Fitting a minibinder to a helical face of a DUF1722 protein

How does a small protein cover a greasy patch while also satisfying the charged and polar groups around it? That is the problem posed by this mostly helical site on a DUF1722 domain-containing protein from Clostridium novyi. Burying nonpolar side chains is generally favorable, but stripping water from a charge is costly unless a partner replaces it.

Target sequence: MLEVKDKEISAIKCTKVLNSIDLEDNKKNLIIKEQLEKYKYLVMERGLEFYTKLIERFTDSYDVIGFYEFIDEVLRENIKEKDFIKTFNEIWKDFNDEVTEAEHKQILKLINNDLDYKKVKEKLRKLAIKYHIKSMETSYYFYY

Starting minibinder, 71 residues: MFEEIIEFLEELDGSGPSSEDKKAARRAYRYFRREFREQAKRNPDWSREELEEFFDEIEERMIEKAEKLMK

Predicted structure:
């Protein structure tokens, strides 16, 4: 499962980089905009500063290779608890009106008791599928 | 795996018109090479044959693009 997604993600990055070589600038920017949305929470959980830099440098950029170089560099950074929790709160805005009170309490217990990022992400993944949370269905968040 | 093609691209950079696209191709090739190395490190239990097959395909497509850029 994770191995398959790592290969799929690597294939997507390399294919987009390859295809961008001879594309017009507006089409290069469309690639960046689409891919930026898929990576935003992964970048955000490494730090809001990285997310701010991502938006500032790449929203109007044509540098597809530079975009992926930046993403790759950020994703090698460690995740700090405070940044993970801030990112969770942003993600949870899309879940809050869909989940039951019991489901809400379950995930809060995971966050408040010996926080394990993998357990929280797995719970979010299951809830996103159950409730068809579109922002998460198109995101790479659960593949990292 | 990418040694022959990177040497080829370096020779082209020194000689070519339309150098903007050739520089982009060379930069892309360096990115692919880095990605291969990182994936191999990150997933030591992955099938090496699968990784090599994927990046061989990328190499073939790079050669095709480089040949078009020479025209």
């Amino acid at each position: 499962m994770l191995e398959v997604k790592d290969k799929e993600i690597s294939a997507i990055k390399c294919t987009k980089v390859l295809n961008s070589i001879d594309l017009e600038d507006n089409k290069k920017n469309l690639i960046i905009k689409e891919q930026l949305e898929k990576y935003k929470y992964l970048v955000m959980e490494r730090g809001l500063e990285f997310y701010t830099k991502l938006i500032e440098r790449f929203t109007d950029s044509y540098d597809v290779i530079g975009f992926y170089e930046f993403i790759d560099e950020v994703l090698r950074e460690n995740i700090k608890e405070k940044d993970f929790i801030k990112t969770f709160n942003e993600i949870w805005k899309d879940f809050n009106d869909e989940v039951t009170e019991a489901e809400h309490k379950q995930i809060l217990k995971l966050i408040n008791n010996d926080l394990d990022y993998k357990k929280v992400k797995e719970k979010l993944r299951k809830l996103a599928i159950k409730y068809h949370i579109k922002s998460m269905e198109t995101s790479y968040y659960f593949y990292y | 795996m990418f040694e022959e093609i990177i040497e080829f691209l370096e020779e082209l950079d020194g000689s070519g018109p339309s150098s903007e696209d050739k520089k982009a191709a060379r930069r892309a090739y360096r990115y692919f090479r880095r990605e291969f190395r990182e994936q191999a490190k990150r997933n030591p239990d992955w099938s090496r044959e699968e990784l090599e097959e994927f990046f061989d395909e990328i190499e073939e497509r790079m050669i095709e693009k480089a040949e078009k850029l020479m025209k």

All structures and outcomes here are computed predictions, not measurements. Each mutant is built on and compared with the working design, the best so far, and every swap is in the binder.

1. Binder loop residue Trp46 rests against target Glu3 and Lys7. Does W46R outperform the starting design at binding? Prediction: No, they perform alike. Arg46 gives up that packing and sits near the like-charged Lys7, so the tryptophan seems to contribute little here. The swap is not kept.

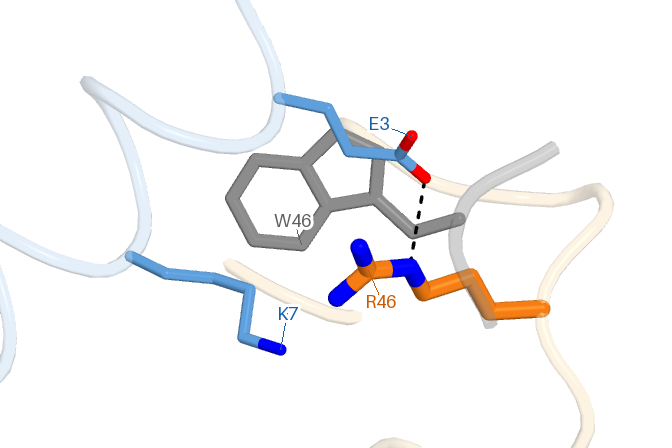
W46R beside target Glu3 and Lys7, with the old side chain gray, the new one orange and target residues blue. These views use one predicted model apiece and draw its polar contacts as dashes; the text goes by what most predictions agree on, which may be fewer bonds.

2. Binder Pro44, in the same loop, has no lasting contact with the target. True or false: P44F would favor binding. Prediction: True. Phe44 makes no steady contact either, but binder Asp45 now hydrogen-bonds to the backbone of target Asp6 and Lys7, and binder Tyr31 reaches target Ile65. Removing the rigid proline may let the loop settle differently. P44F joins the working design.

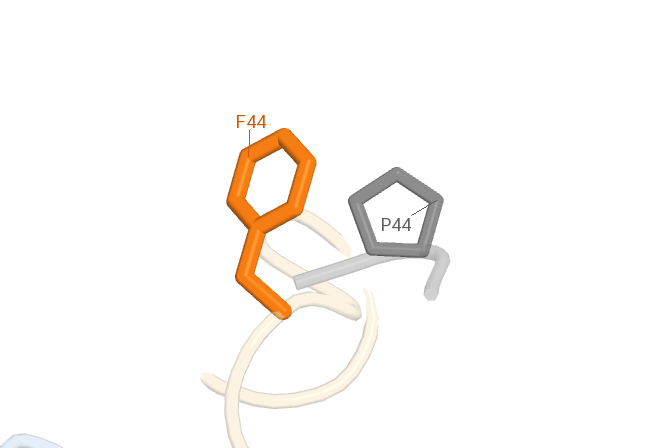
P44F, with no target residue near enough to draw.

3. Binder Glu35, on helix 2, forms a salt bridge with target Lys13, hydrogen-bonds to Ser10 and lies near Asp72. Like binder Ile58 on helix 3, it also touches target Cys14. What does E35K+I58L do to binding? Prediction: Decline. The drop is large, with no reliable binding arrangement. Charge reversal is a plausible cause, but this pair cannot separate the swaps.

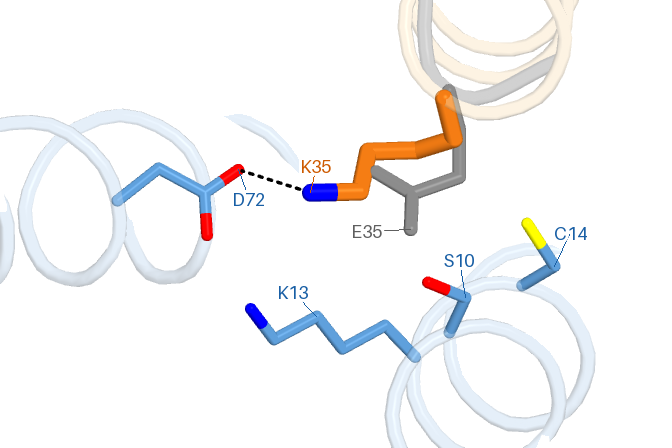
E35K with target Ser10, Lys13, Cys14 and Asp72.

4. Binder Ala24, on helix 2, makes no steady contact, while Glu35 pairs with target Lys13. Does A24L+E35K outperform the working design? Prediction: No, it underperforms badly. The binder again cannot be placed with confidence, and suspicion falls on the shared swap, E35K.

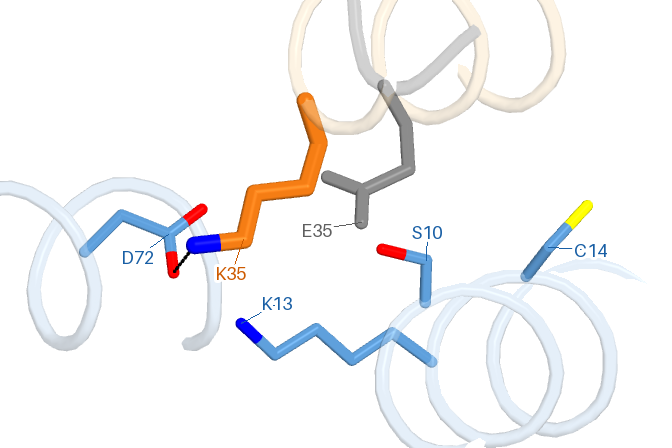
The E35K swap of this pair, near target Ser10, Lys13, Cys14 and Asp72.

5. Binder loop residue Asp45 hydrogen-bonds to the backbone of target Asp6 and Lys7, despite sharing a charge with Asp6. True or false: D45G would favor binding. Prediction: False; it would strongly disfavor binding. No dependable complex emerges. Glycine lacks the side chain for those bonds and probably loosens the loop too.

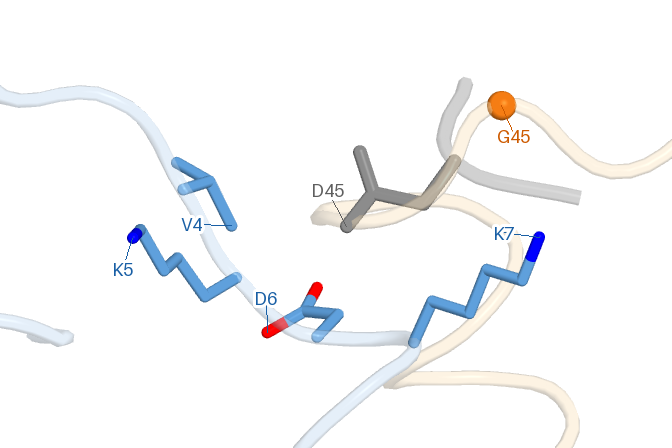
D45G alongside target Val4, Lys5, Asp6 and Lys7.

6. Binder Arg34, on helix 2, forms a salt bridge with target Glu69, while binder Leu69, on helix 3, grazes target Ile21. Which word describes the effect of R34K+L69K on binding? Prediction: Decline. It is steep, and the binder's placement becomes uncertain. Lysine keeps arginine's charge but may lack the reach for this bridge, though either swap could be responsible.

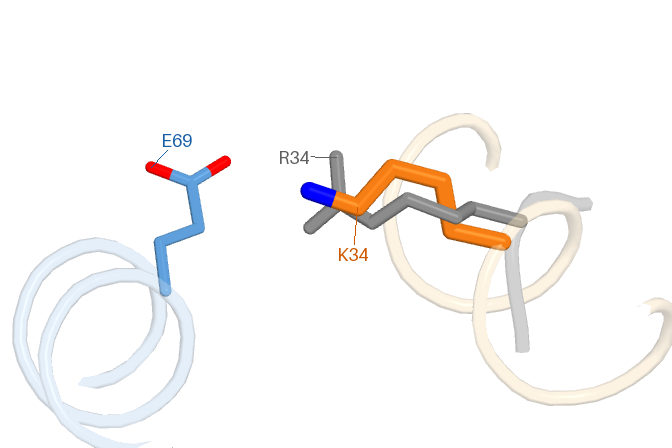
R34K with target Glu69.

7. Binder Trp46 leans on target Lys7, and binder Phe55, on helix 3, covers target Cys14. Does W46Q+F55R bind better than the working design? Prediction: No, much worse. Gln46 only brushes Lys7, and Arg55 holds no steady contact. Helix 3 gains contacts elsewhere, but binder Asp45 loses its bonds to the target backbone. Since position 46 tolerated arginine earlier, putting a charge in place of Phe55 is the likelier, though unproven, cause.

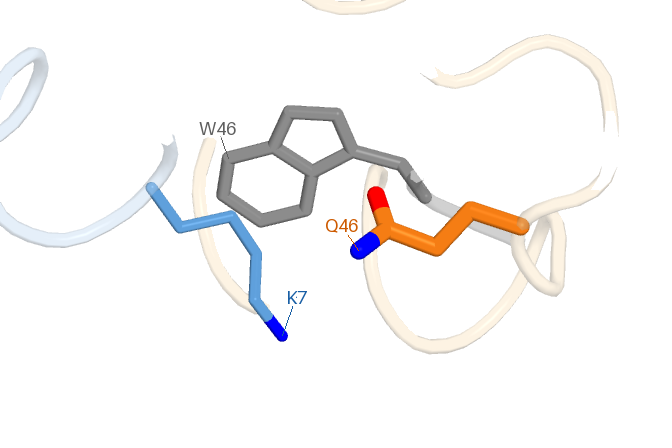
W46Q next to target Lys7.

8. Binder Glu35 sits near both the positive Lys13 and the negative Asp72 of the target. True or false: E35K alone would favor binding. Prediction: False; it would sharply disfavor binding. No convincing pose remains, so this swap suffices to explain mutants 3 and 4. Trading attraction to Lys13 for repulsion apparently outweighs any relief near Asp72.

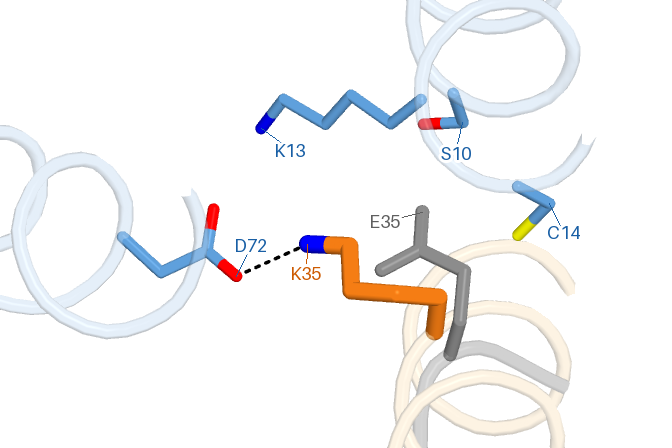
E35K among target Ser10, Lys13, Cys14 and Asp72.

9. On binder helix 3, Phe54 lies against target Ala11 and Cys14, and Leu69 skims target Ile21. What is the binding consequence of F54W+L69D? Prediction: Decline. The loss is severe and leaves no trustworthy structure to inspect. Tryptophan may be too bulky, or aspartate unwelcome beside a nonpolar residue.

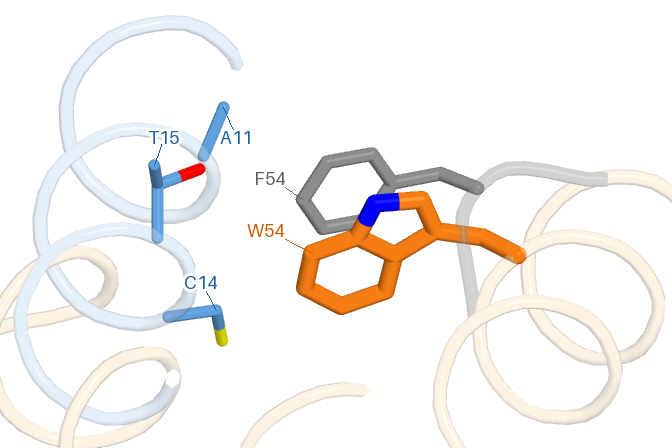
F54W with target Ala11, Cys14 and Thr15.

10. Binder Arg42, at the end of helix 2, forms a salt bridge with target Asp6. Does R42N outperform the working design? Prediction: No, they perform alike. Asn42 loses the contact, suggesting that this peripheral bridge is worth little, perhaps because water competes for the charges. Arg42 stays.

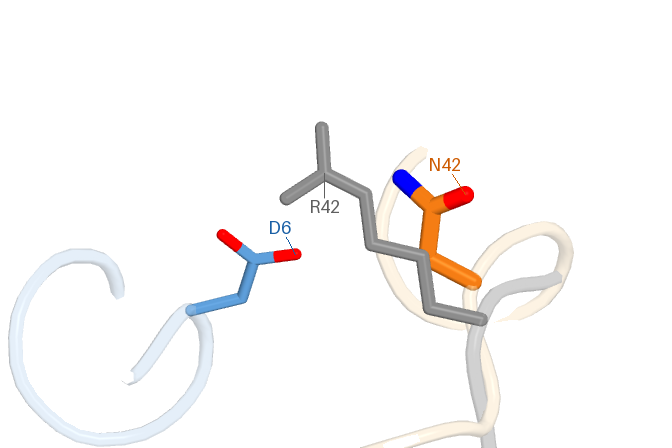
R42N beside target Asp6.

11. Binder Tyr31, on helix 2, nestles against target Val17, Ile65, Tyr68 and Glu69 and hydrogen-bonds to Asp72. True or false: Y31D would favor binding. Prediction: False; it would greatly weaken binding. The binder finds no well-defined position. Aspartate probably both empties the space the ring filled and repels the nearby acids.

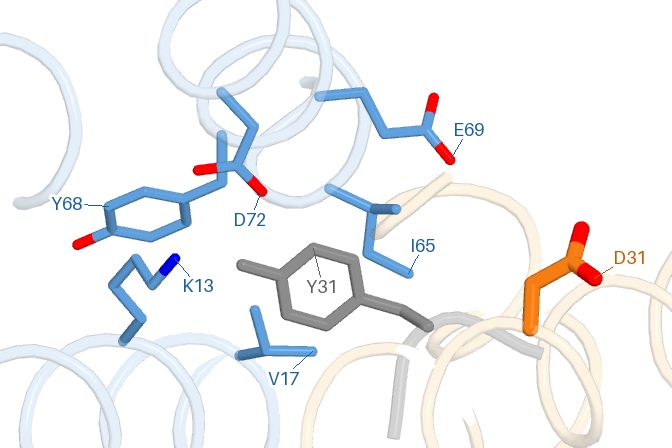
Y31D amid target Lys13, Val17, Ile65, Tyr68, Glu69 and Asp72.

12. Binder Ala24 has no steady partner, while Met62, on helix 3, touches target Ile21. What verdict sums up the effect of A24L+M62L on binding? Prediction: Improvement. Leu24 now covers Ile21, while binder Leu62 and Ile58 meet target Leu18. Fuller coverage of this nonpolar patch may explain the gain, though neither swap can claim it alone. Both are carried forward.

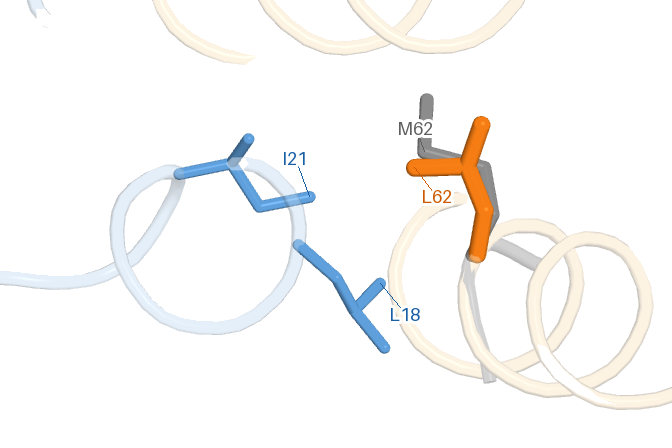
M62L with target Leu18 and Ile21.

13. Binder Asp45 holds the target backbone at Asp6 and Lys7, and binder Phe54 covers target Ala11 and Cys14. Does D45Y+F54N outperform the working design? Prediction: No, it falls far short. The modelled complex is unreliable. Lost loop hydrogen bonds, lost aromatic packing or both could account for this.

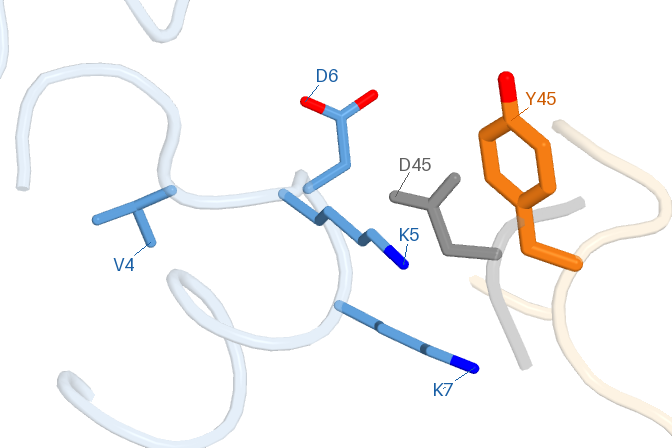
D45Y near target Val4, Lys5, Asp6 and Lys7.

14. Binder Lys41, on helix 2, makes no persistent target contact. True or false: K41E would favor binding. Prediction: False; binding would be essentially unaffected. Glu41 also stays unengaged. Binder Glu38 gains a salt bridge to target Arg76 while binder Asp45 loses its bond to target Asp6, changes that may cancel. The swap is set aside.

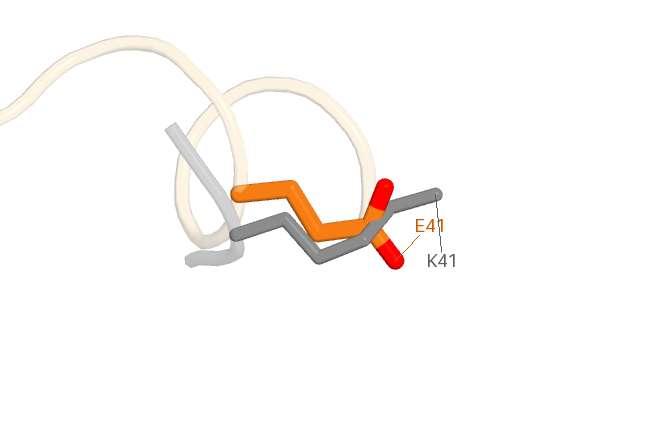
K41E, with no target residue within drawing range.

15. Binder Pro17 lies in a loop without steady target contact. What does P17A do to binding? Prediction: Improvement. Ala17 does not engage the target either, and binder Ile58 and Leu62 lose touch with target Leu18, so the contacts do not explain the gain. P17A enters the working design.

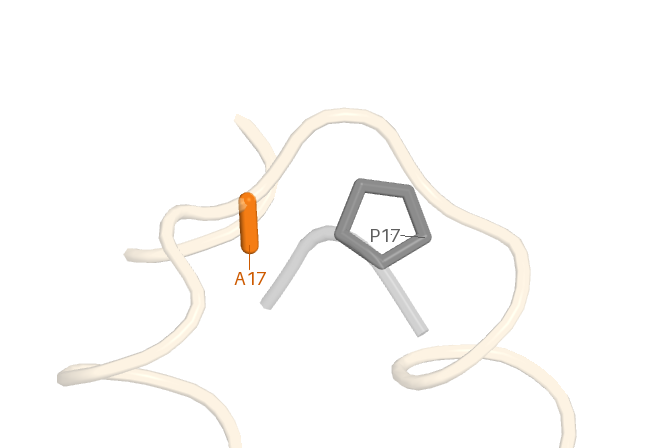
P17A, with no target residue close enough to show.

16. Binder Tyr31 sits against target Val17, Tyr68 and Glu69, hydrogen-bonded to Asp72. Does Y31E outperform the working design? Prediction: No, it underperforms by a wide margin. As with aspartate, no credible pose appears. A longer acid presumably still cannot replace the ring and faces the same repulsion.

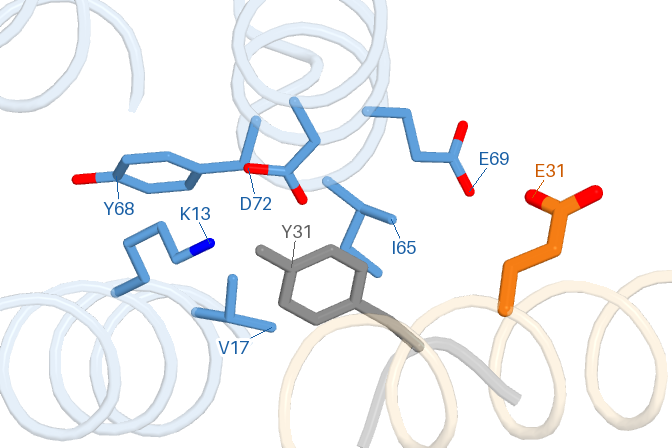
Y31E amid target Lys13, Val17, Ile65, Tyr68, Glu69 and Asp72.

17. Binder Ile58 presses on target Cys14. True or false: I58L alone would favor binding. Prediction: False; it would disfavor binding. Leu58 keeps Cys14 and adds target Leu18, so lost contact is not the explanation. Isoleucine's branching may simply fit this space better.

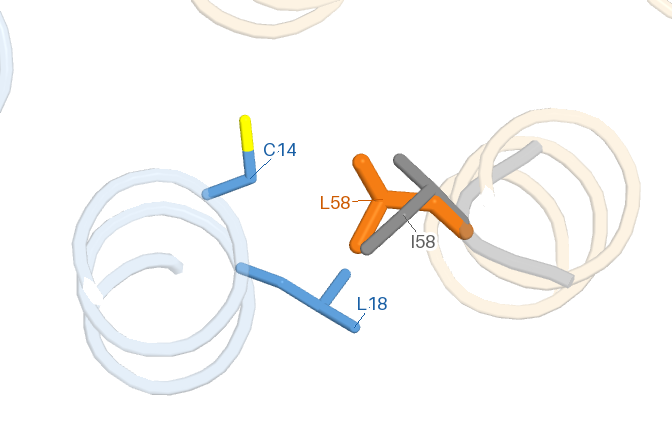
I58L with target Cys14 and Leu18.

18. Binder Ile58 still rests on target Cys14. Which word captures the effect of I58Y on binding? Prediction: Decline. It is large, although Tyr58 keeps Cys14 and hydrogen-bonds to target Thr15 and the Ala11 backbone. Binder Asp45 loses its bond to target Asp6 and its packing against Lys7, hinting that the bulky ring shifts the wider interface. Ile58 stays.

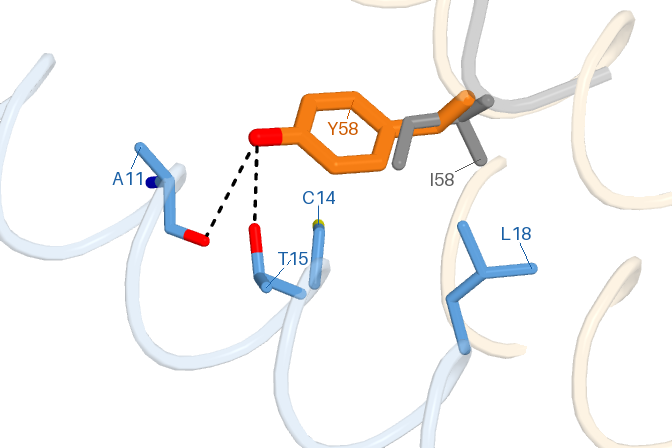
I58Y with target Ala11, Cys14, Thr15 and Leu18.

The best design overall is mutant 15, which carries P17A+A24L+P44F+M62L and is predicted to bind far better than the start, with a confidently modelled interface.

Final sequence: MFEEIIEFLEELDGSGASSEDKKLARRAYRYFRREFREQAKRNFDWSREELEEFFDEIEERLIEKAEKLMK

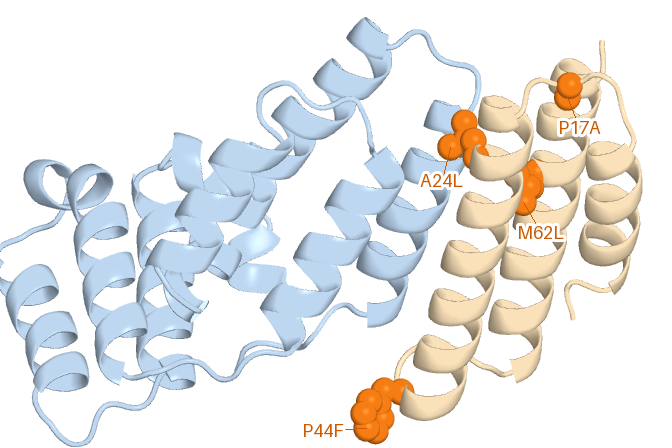
The final complex, with the target pale blue, the binder pale orange and side chains that differ from the start as orange spheres.

What does this target want from a binder? The predictions favor nonpolar cover for target Cys14, Val17, Leu18 and Ile21, supplied by binder Leu24, Phe32, Phe54, Phe55 and Ile58. Shape seems to matter, since isoleucine beats both leucine and tyrosine at 58. Single swaps also support tyrosine at binder position 31, glutamate at 35 facing target Lys13, and aspartate at 45 to hydrogen-bond with the target backbone.

Around that center, the models place binder Arg27, Arg34 and Lys65 against target acids, while the Arg42 bridge appears dispensable. They also favor replacing the binder's loop prolines with Ala17 and Phe44, though neither holds a direct contact. The clearest things to avoid are an acid at 31, lysine at 35, glycine at 45 and a bulky ring at 58. Changes at binder positions 34, 54, 55 and 69 also look risky, although they were tried only in pairs.